Scientist: The target is an N-acetyltransferase from Bacillales, or possibly one domain of it: MEIKQTVNKFYVGEESQPSAEITFVPAGDQRFIIDHTFVSDDLRGQGMGLQLVERVVQHAREQGKMIVPLCPFAKKTIDQHQHLQDVLVK

The starting binder is a nanobody, numbered sequentially along its chain: QVQLQESGGGLVQAGGSLRLSCAASGSISSFNSMGWYRQAPGKEREFVAAILSDGSTEYADSVKGRFTISRDNAKNTVYLQMNSLKPEDTAVYYCAVAAGSEYIKRYWGQGTQVTVSS

In silico complex, binder last:
């Protein structure tokens, strides 16, 4: 599955009706907020949710920014994977 | 479904204050988060503030210390007290709420205009 990117989201499938997506929005110059994660039933059990969170974490590293995970899935995912926690705002 | 009703926007001079309210109604009455985003003409929508179900809050750096978010769970209403307003705070302010356990769904208000004159 190819993960595609727009300005404020990573997604799989059609941009207007993605099969999976994660969105993030700026919260100033130093942070952005993960505020939405969706994975369709077709893609469940394939690690797609984790892959999307990993892509946002990689994007944050490249931009020199930190992440606030408002989305419960993103929060849980980062909490469970220590290698993703370098970008977490605490 | 959720319906969001925003109020409290308007025109104010720099240094002034406004208080936004957003009441949620409909079949969903429990929210993981309630918050505010804003969008100025020709710019991307940006995060302003959110309050989570556990009472914790997050603010954009540009509004920290000037804006205060609060919620009344009994009324499913979120408030944004905006003090020390600046012309750069001028935008349409959107209420947003999120519900769900594993994958959240966001619901958006129609927006209320806030204009800060110098």
């Amino acid at each position: 599955m190819e993960i595609k990117q727009t300005v404020n989201k990573f997604y799989v499938g059609e941009e207007s009706q993605p099969s999976a997506e994660i969105t993030f929005v700026p919260a100033g110059d130093q942070r952005f907020i993960i505020d939405h994660t969706f994975v369709s039933d077709d893609l469940r059990g394939q690690g797609m949710g984790l892959q999307l969170v990993e892509r946002v974490v990689q994007h944050a590293r490249e931009q020199g920014k930190m992440i606030v995970p408002l989305c419960p899935f993103a929060k849980k995912t980062i909490d469970q994977h220590q290698h993703l926690q370098d970008v977490l705002v605490k | 479904q959720v319906q969001l009703q925003e109020s409290g926007g308007g025109l104010v001079q720099a240094g002034g204050s406004l208080r936004l309210s957003c009441a949620a109604s409909g079949s969903i009455s429990s929210f993981n988060s309630m918050g505010w985003y804003r969008q100025a003409p020709g710019k991307e929508r940006e995060f302003v503030a959110a309050i989570l179900s556990d009472g914790s809050t997050e603010y954009a750096d540009s509004v920290k210390g000037r804006f205060t978010i609060s919620r009344d769970n009994a009324k499913n209403t979120v408030y944004l007290q905006m003090n020390s307003l600046k012309p750069e705070d001028t935008a349409v302010y959107y209420c947003a709420v999120a519900a769900g356990s594993e994958y959240i769904k966001r619901y958006w208000g129609q927006g209320t205009q806030v204009t800060v004159s110098s």

Where does it sit?

Colleague: Along several strands and the nearby loops and helix. The binder's framework lies against target Val25, Pro26 and Ala27, its CDR2 covers target Leu70 and Arg31, and its CDR3 reaches the strand from target Asp35 to Val39, along with Pro72. All structures and outcomes here come from computation, with no experimental measurement behind them.

Scientist: The first design swaps Arg106Leu in CDR3. What does the arginine touch?

Colleague: It makes a salt bridge with target Asp35, hydrogen-bonds to Thr23 and rests against His36. With the swap, the modelled interface deteriorates. The binder has no reliable placement, perhaps because nothing here makes up for the lost polar contacts.

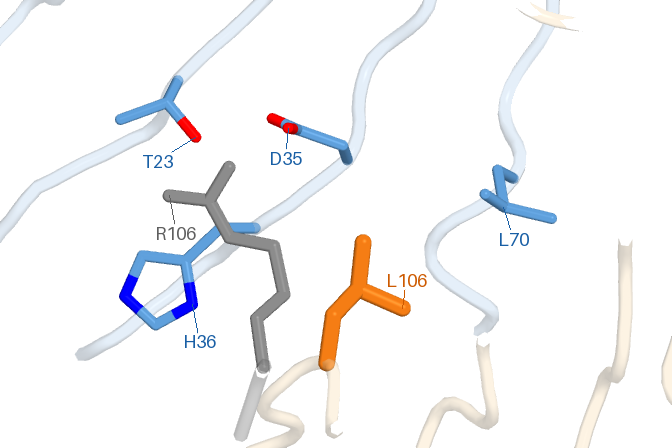
Arg106Leu near target Thr23, Asp35 and His36, with the old side chain gray, the new one orange and target residues blue. The close-ups each come from a single predicted structure, whose polar contacts are dashed; some don't hold up in repeat predictions, and the text doesn't count them.

Scientist: What about Ile104Leu, also in CDR3?

Colleague: The isoleucine lies against target Pro72, and its backbone hydrogen-bonds to His36. The modelled interface improves, making this the baseline. Leucine keeps the Pro72 contact but drops the hydrogen bond, so the contacts don't explain the gain.

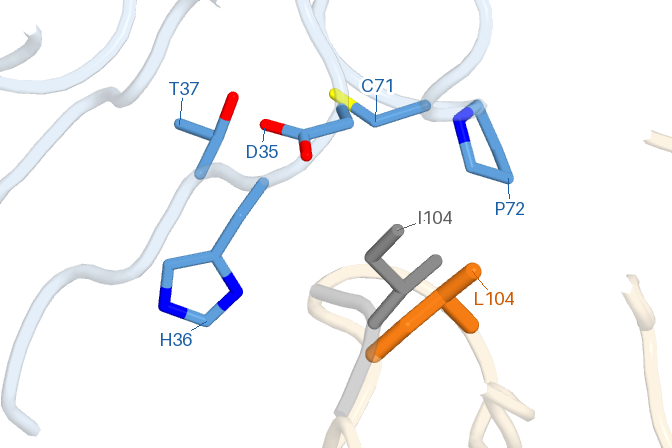
Ile104Leu beside target His36, Thr37 and Pro72.

Scientist: And Leu52Phe with Tyr59Gly, in CDR2?

Colleague: Leu52 leans on target Leu70, while the Tyr59 backbone bonds to target Arg31. By the model, this design is far less likely to bind, and its position is uncertain. Phenylalanine might crowd Leu70, or glycine might loosen the backbone, but the effects can't be separated.

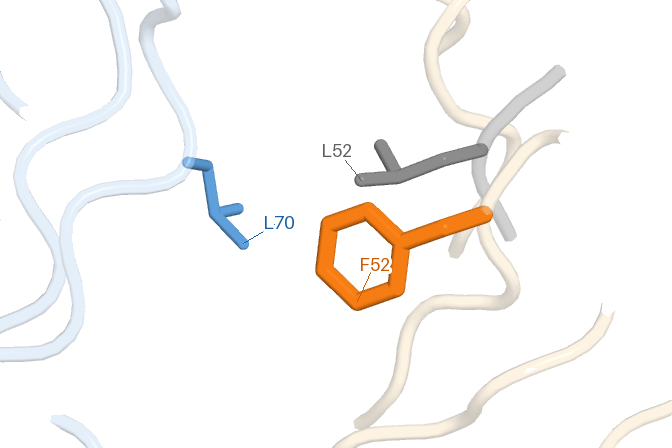
Leu52Phe next to target Leu70.

Scientist: What does Arg106Leu do now that Leu104 is in place?

Colleague: In this baseline the arginine pairs with target Asp35 and touches His36. The modelled interface deteriorates sharply. Again no dependable arrangement emerges, which suggests that the charge pair helps anchor this version of the loop.

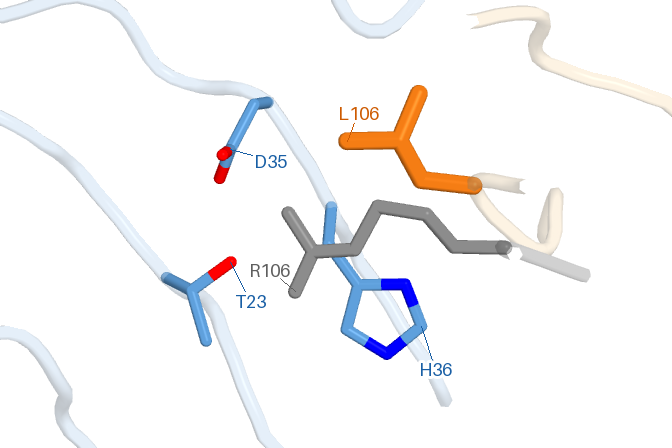
Arg106Leu with target Thr23, Asp35 and His36.

Scientist: Suppose Leu52Phe, Glu102Ile, Tyr103Gly and Arg106Ala come together.

Colleague: Leu52 meets target Leu70, Glu102 now lies against Phe73, and Arg106 holds Asp35 and His36. Tyr103 spreads across target Thr37, Phe38, Val39, Arg44 and Phe73. The design is much less likely to bind, by the model, and finds no convincing position. Removing both a broad aromatic surface and a salt bridge is plausibly costly, though no single swap can be blamed.

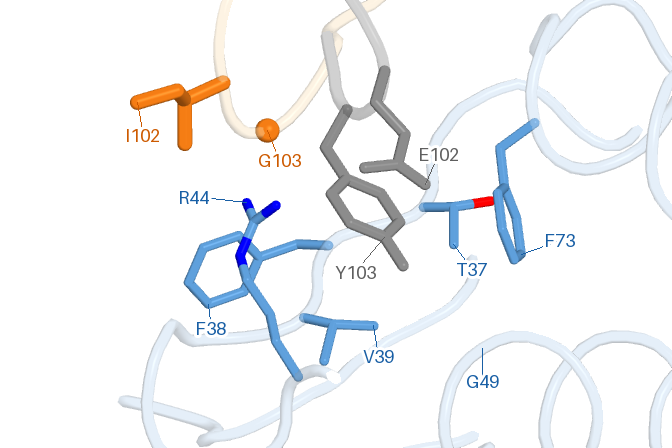
Tyr103Gly and Glu102Ile near target Phe38, Val39, Arg44 and Phe73.

Scientist: How about Tyr103Asp with Leu104Ile?

Colleague: Tyr103 covers that same patch, and Leu104 touches target Pro72. Here the modelled interface deteriorates badly, leaving the binder's placement in doubt. Position 104 reverts to a less favored residue, and a short, charged aspartate probably makes a poor substitute for a ring on a largely nonpolar surface.

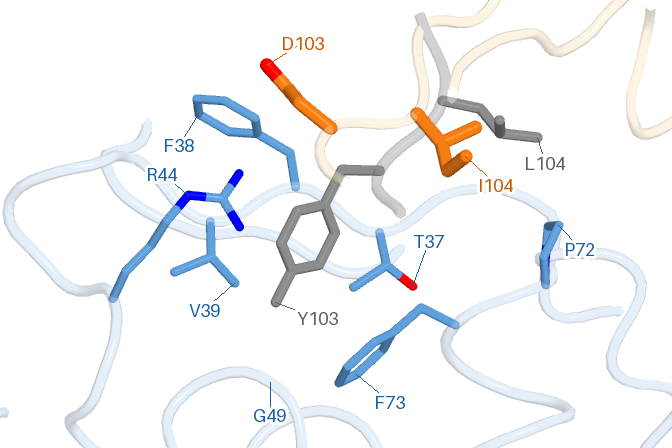
Tyr103Asp and Leu104Ile near target Phe38, Val39, Pro72 and Phe73.

Scientist: Then Tyr59Phe alone?

Colleague: Tyr59 reaches target Arg31 through its backbone. The modelled interface is essentially unchanged, and the baseline stays. Phenylalanine makes the same backbone bond, so the hydroxyl seems dispensable.

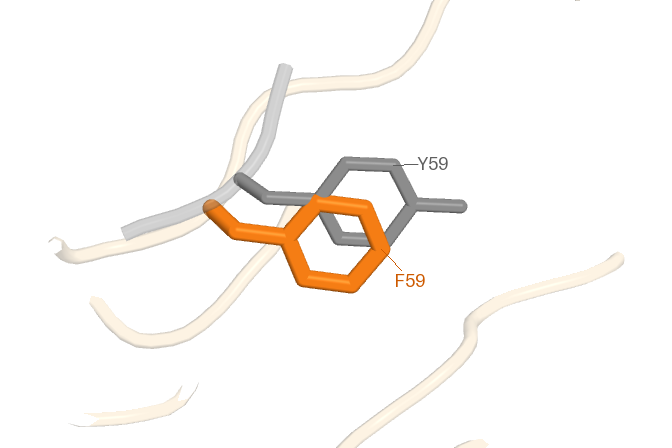
Tyr59Phe, with no target residue close enough to be drawn.

Scientist: What happens with Glu102Phe and Leu104Thr?

Colleague: Glu102 rests on target Phe73, and Leu104 on Pro72. The modelled interface improves greatly, and both swaps enter the baseline. Phe102 lies against Phe73 and bonds to it backbone to backbone. Thr104 keeps Pro72 while hydrogen-bonding to His36 and the Thr37 backbone, and binder Asn32 now reaches Pro72 too. An aromatic partner for Phe73 and a small polar residue beside the strand both make chemical sense, but the credit belongs to the pair.

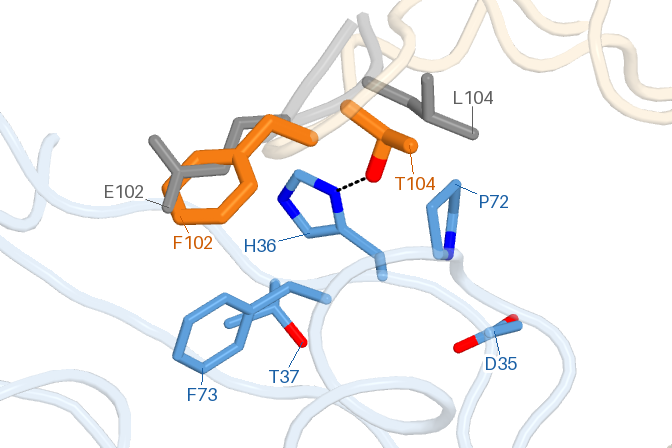
Leu104Thr and Glu102Phe beside target His36, Thr37, Pro72 and Phe73.

Scientist: And Tyr59Ser with Arg106Tyr?

Colleague: Tyr59 has its backbone bond to target Arg31, and Arg106 engages Asp35 and His36. The model makes this design far less likely to bind. Ser59 keeps its bond, and Tyr106 touches Asp35 and bonds to its backbone, but without a charge pair. Binder Glu58 also loses its salt bridge to Arg31, so weaker electrostatics at both ends of the site may be responsible.

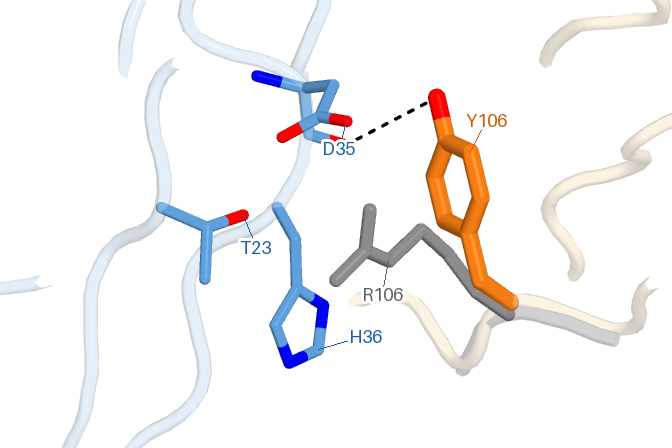
Arg106Tyr near target Thr23, Asp35 and His36.

Scientist: Does Ser101Thr change anything?

Colleague: Ser101, in CDR3, only grazes target Pro72. The modelled interface holds about level, so serine stays. Threonine makes the same marginal contact, and its extra methyl apparently finds little to do.

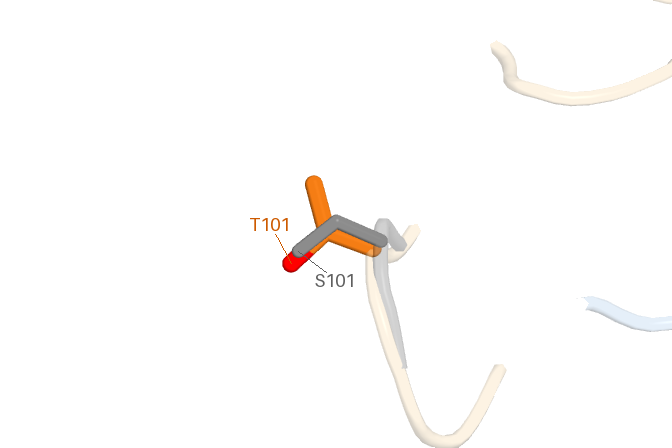
Ser101Thr, with no target residue within drawing range.

Scientist: What about Lys105Arg?

Colleague: That CDR3 lysine has no lasting contact with the target. The design is more likely to bind, by the model, and becomes the baseline. Arginine has no lasting contact either, although binder Phe47 gains one with target Val25. Any benefit is presumably indirect.

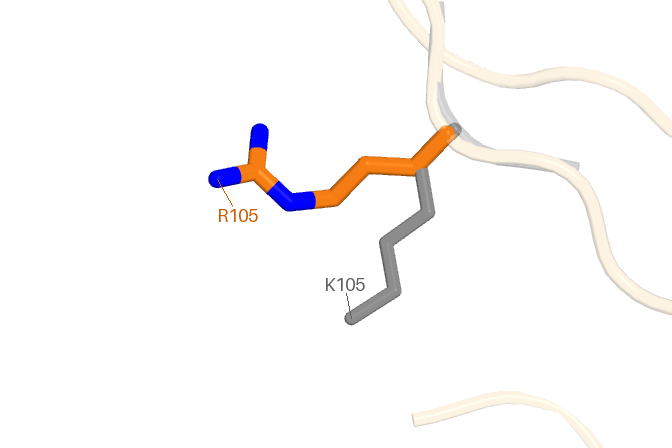
Lys105Arg, with no target residue near enough to show.

Scientist: How does Arg106Leu fare on this baseline?

Colleague: Here the arginine lies against target Thr23 and His36 and pairs with Asp35. The modelled interface deteriorates severely. Leucine touches Asp35 and His36 but cannot form the salt bridge. Binder Phe47 shifts from target Val25 to Leu70, while Ala50 and Leu52 lose Leu70, suggesting that the disturbance spreads across the site.

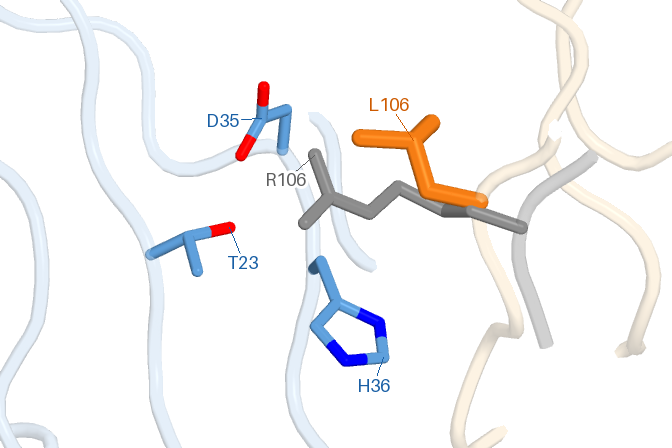
Arg106Leu alongside target Thr23, Asp35 and His36.

Scientist: Take Ala50Ser, Ser101Asp, Tyr103Phe and Thr104Leu together.

Colleague: Ala50, in CDR2, touches target Leu70, and Ser101 brushes Pro72. Tyr103 covers its broad patch, while Thr104 bonds to His36 and Thr37 and touches Pro72. This design is far less likely to bind, by the model. Phe103 preserves the tyrosine's contacts, but Ser50 scarcely reaches Leu70, Asp101 has no stable partner, and Leu104 keeps only Pro72. Elsewhere, binder Glu44 and Asp61 gain contacts while Asn32 and Phe47 lose some. The missing threonine hydrogen bonds are a likely cause, though they aren't isolated.

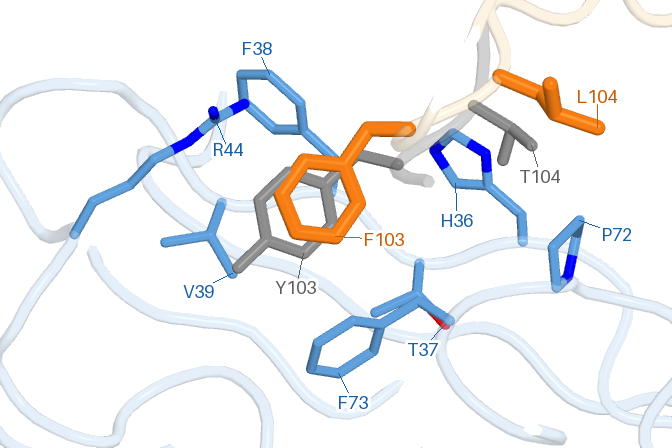
Tyr103Phe and Thr104Leu near target His36, Thr37, Phe38, Pro72 and Phe73.

Scientist: And Ala98Ser, Ala99Val, Phe102Tyr and Arg106Leu, all in CDR3?

Colleague: Neither alanine holds a contact with the target. Phe102 lies against and bonds to target Phe73, and Arg106 engages Thr23, Asp35 and His36. The modelled interface improves, and all four swaps join the baseline. Tyr102 keeps the Phe73 interactions, Leu106 touches His36, Ser98 just brushes Asp35, and Val99 stays clear of the target. Binder Phe47 trades Val25 for Leu70, which Ala50 loses.

These contacts don't account for the gain. Since Arg106Leu alone is harmful, its companions may reshape the loop so that it no longer needs the salt bridge.

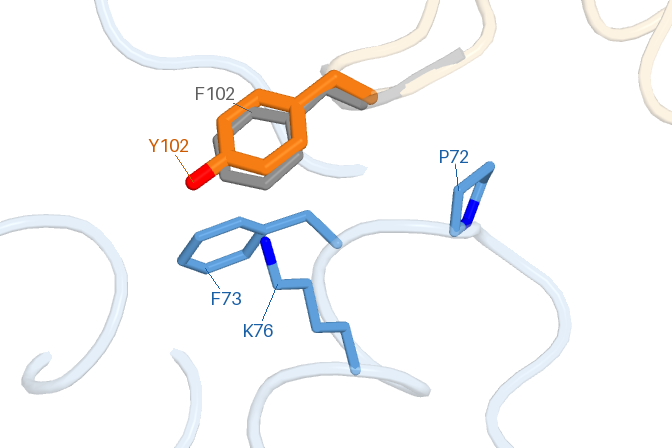
Phe102Tyr beside target Pro72, Phe73 and Lys76.

Scientist: What does Thr104His do?

Colleague: The threonine hydrogen-bonds to target His36 and the Thr37 backbone while resting on Pro72. With histidine, the modelled interface deteriorates steeply. The new residue bonds to the Asp35 backbone, keeps its own backbone bond to His36, and touches Cys71 and Pro72. However, the Thr37 bonds vanish, as does the backbone bond from binder Tyr102 to Phe73. The bulkier ring probably pushes the loop out of alignment.

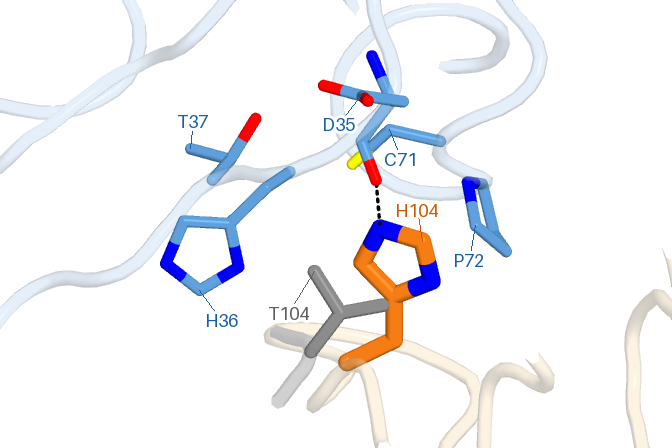
Thr104His among target Asp35, His36, Thr37, Cys71 and Pro72.

Scientist: And Asn32Arg, in CDR1?

Colleague: Asn32 sits against target Pro72. By the model, binding becomes much less likely. Arginine retains that contact and adds a hydrogen bond to the Leu70 backbone, so the contacts offer no explanation. A long, positive side chain may be unwelcome near target Lys75, but that is a guess.

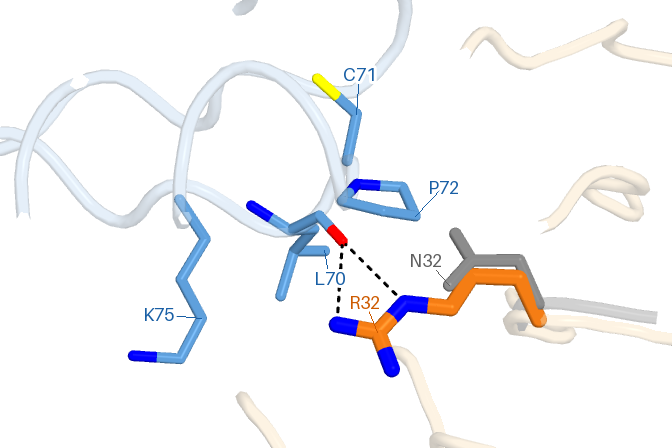
Asn32Arg near target Leu70, Pro72 and Lys75.

Scientist: What about Glu58Gln, in CDR2?

Colleague: Glu58 forms a salt bridge with target Arg31 and touches Val68. The modelled interface stays about the same, and the baseline keeps glutamate. Glutamine retains Val68 without the salt bridge. That charge seems expendable, perhaps because binder Asp61 also pairs with Arg31.

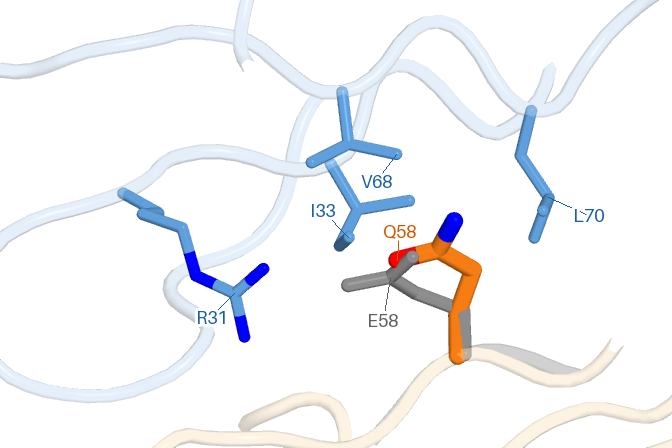
Glu58Gln beside target Arg31, Ile33, Val68 and Leu70.

Scientist: Which design comes out best overall?

Colleague: The one that differs from the start by Ala98Ser, Ala99Val, Glu102Tyr, Ile104Thr, Lys105Arg and Arg106Leu, all in CDR3. Its modelled interface is confidently placed and greatly improved over the original. Its sequence is: QVQLQESGGGLVQAGGSLRLSCAASGSISSFNSMGWYRQAPGKEREFVAAILSDGSTEYADSVKGRFTISRDNAKNTVYLQMNSLKPEDTAVYYCAVSVGSYYTRLYWGQGTQVTVSS

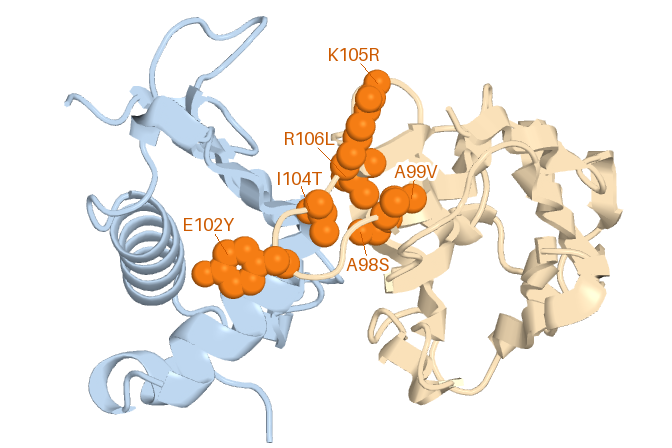
The whole final complex, with the target pale blue, the binder pale orange and the side chains that differ from the start as orange spheres.

Scientist: So what does this target want from a binder?

Colleague: The predictions favor a CDR3 that joins the target's His36 to Val39 strand with its Pro72 and Phe73. That means an aromatic residue at binder position 102 against Phe73, a broad ring at 103 over Thr37, Phe38 and Val39, and a small, hydrogen-bonding threonine at 104. They also favor arginine over lysine at 105, for reasons that remain unclear.

Around that loop, the best design keeps binder Tyr37 on target Val25 and Asp35, Phe47 and Leu52 on Leu70, and a compact Asn32 on Pro72. Target Arg31 is met by binder Glu58, Asp61 and the backbone of 59, with glutamine tolerated at 58 and phenylalanine at 59.

The predictions argue against histidine at 104 and arginine at 32, and designs that strip the ring from 103 fare poorly, though always alongside other swaps. They also discourage replacing Arg106 with leucine on its own, since giving up its salt bridge to target Asp35 is favored only together with the changes at 98, 99 and 102.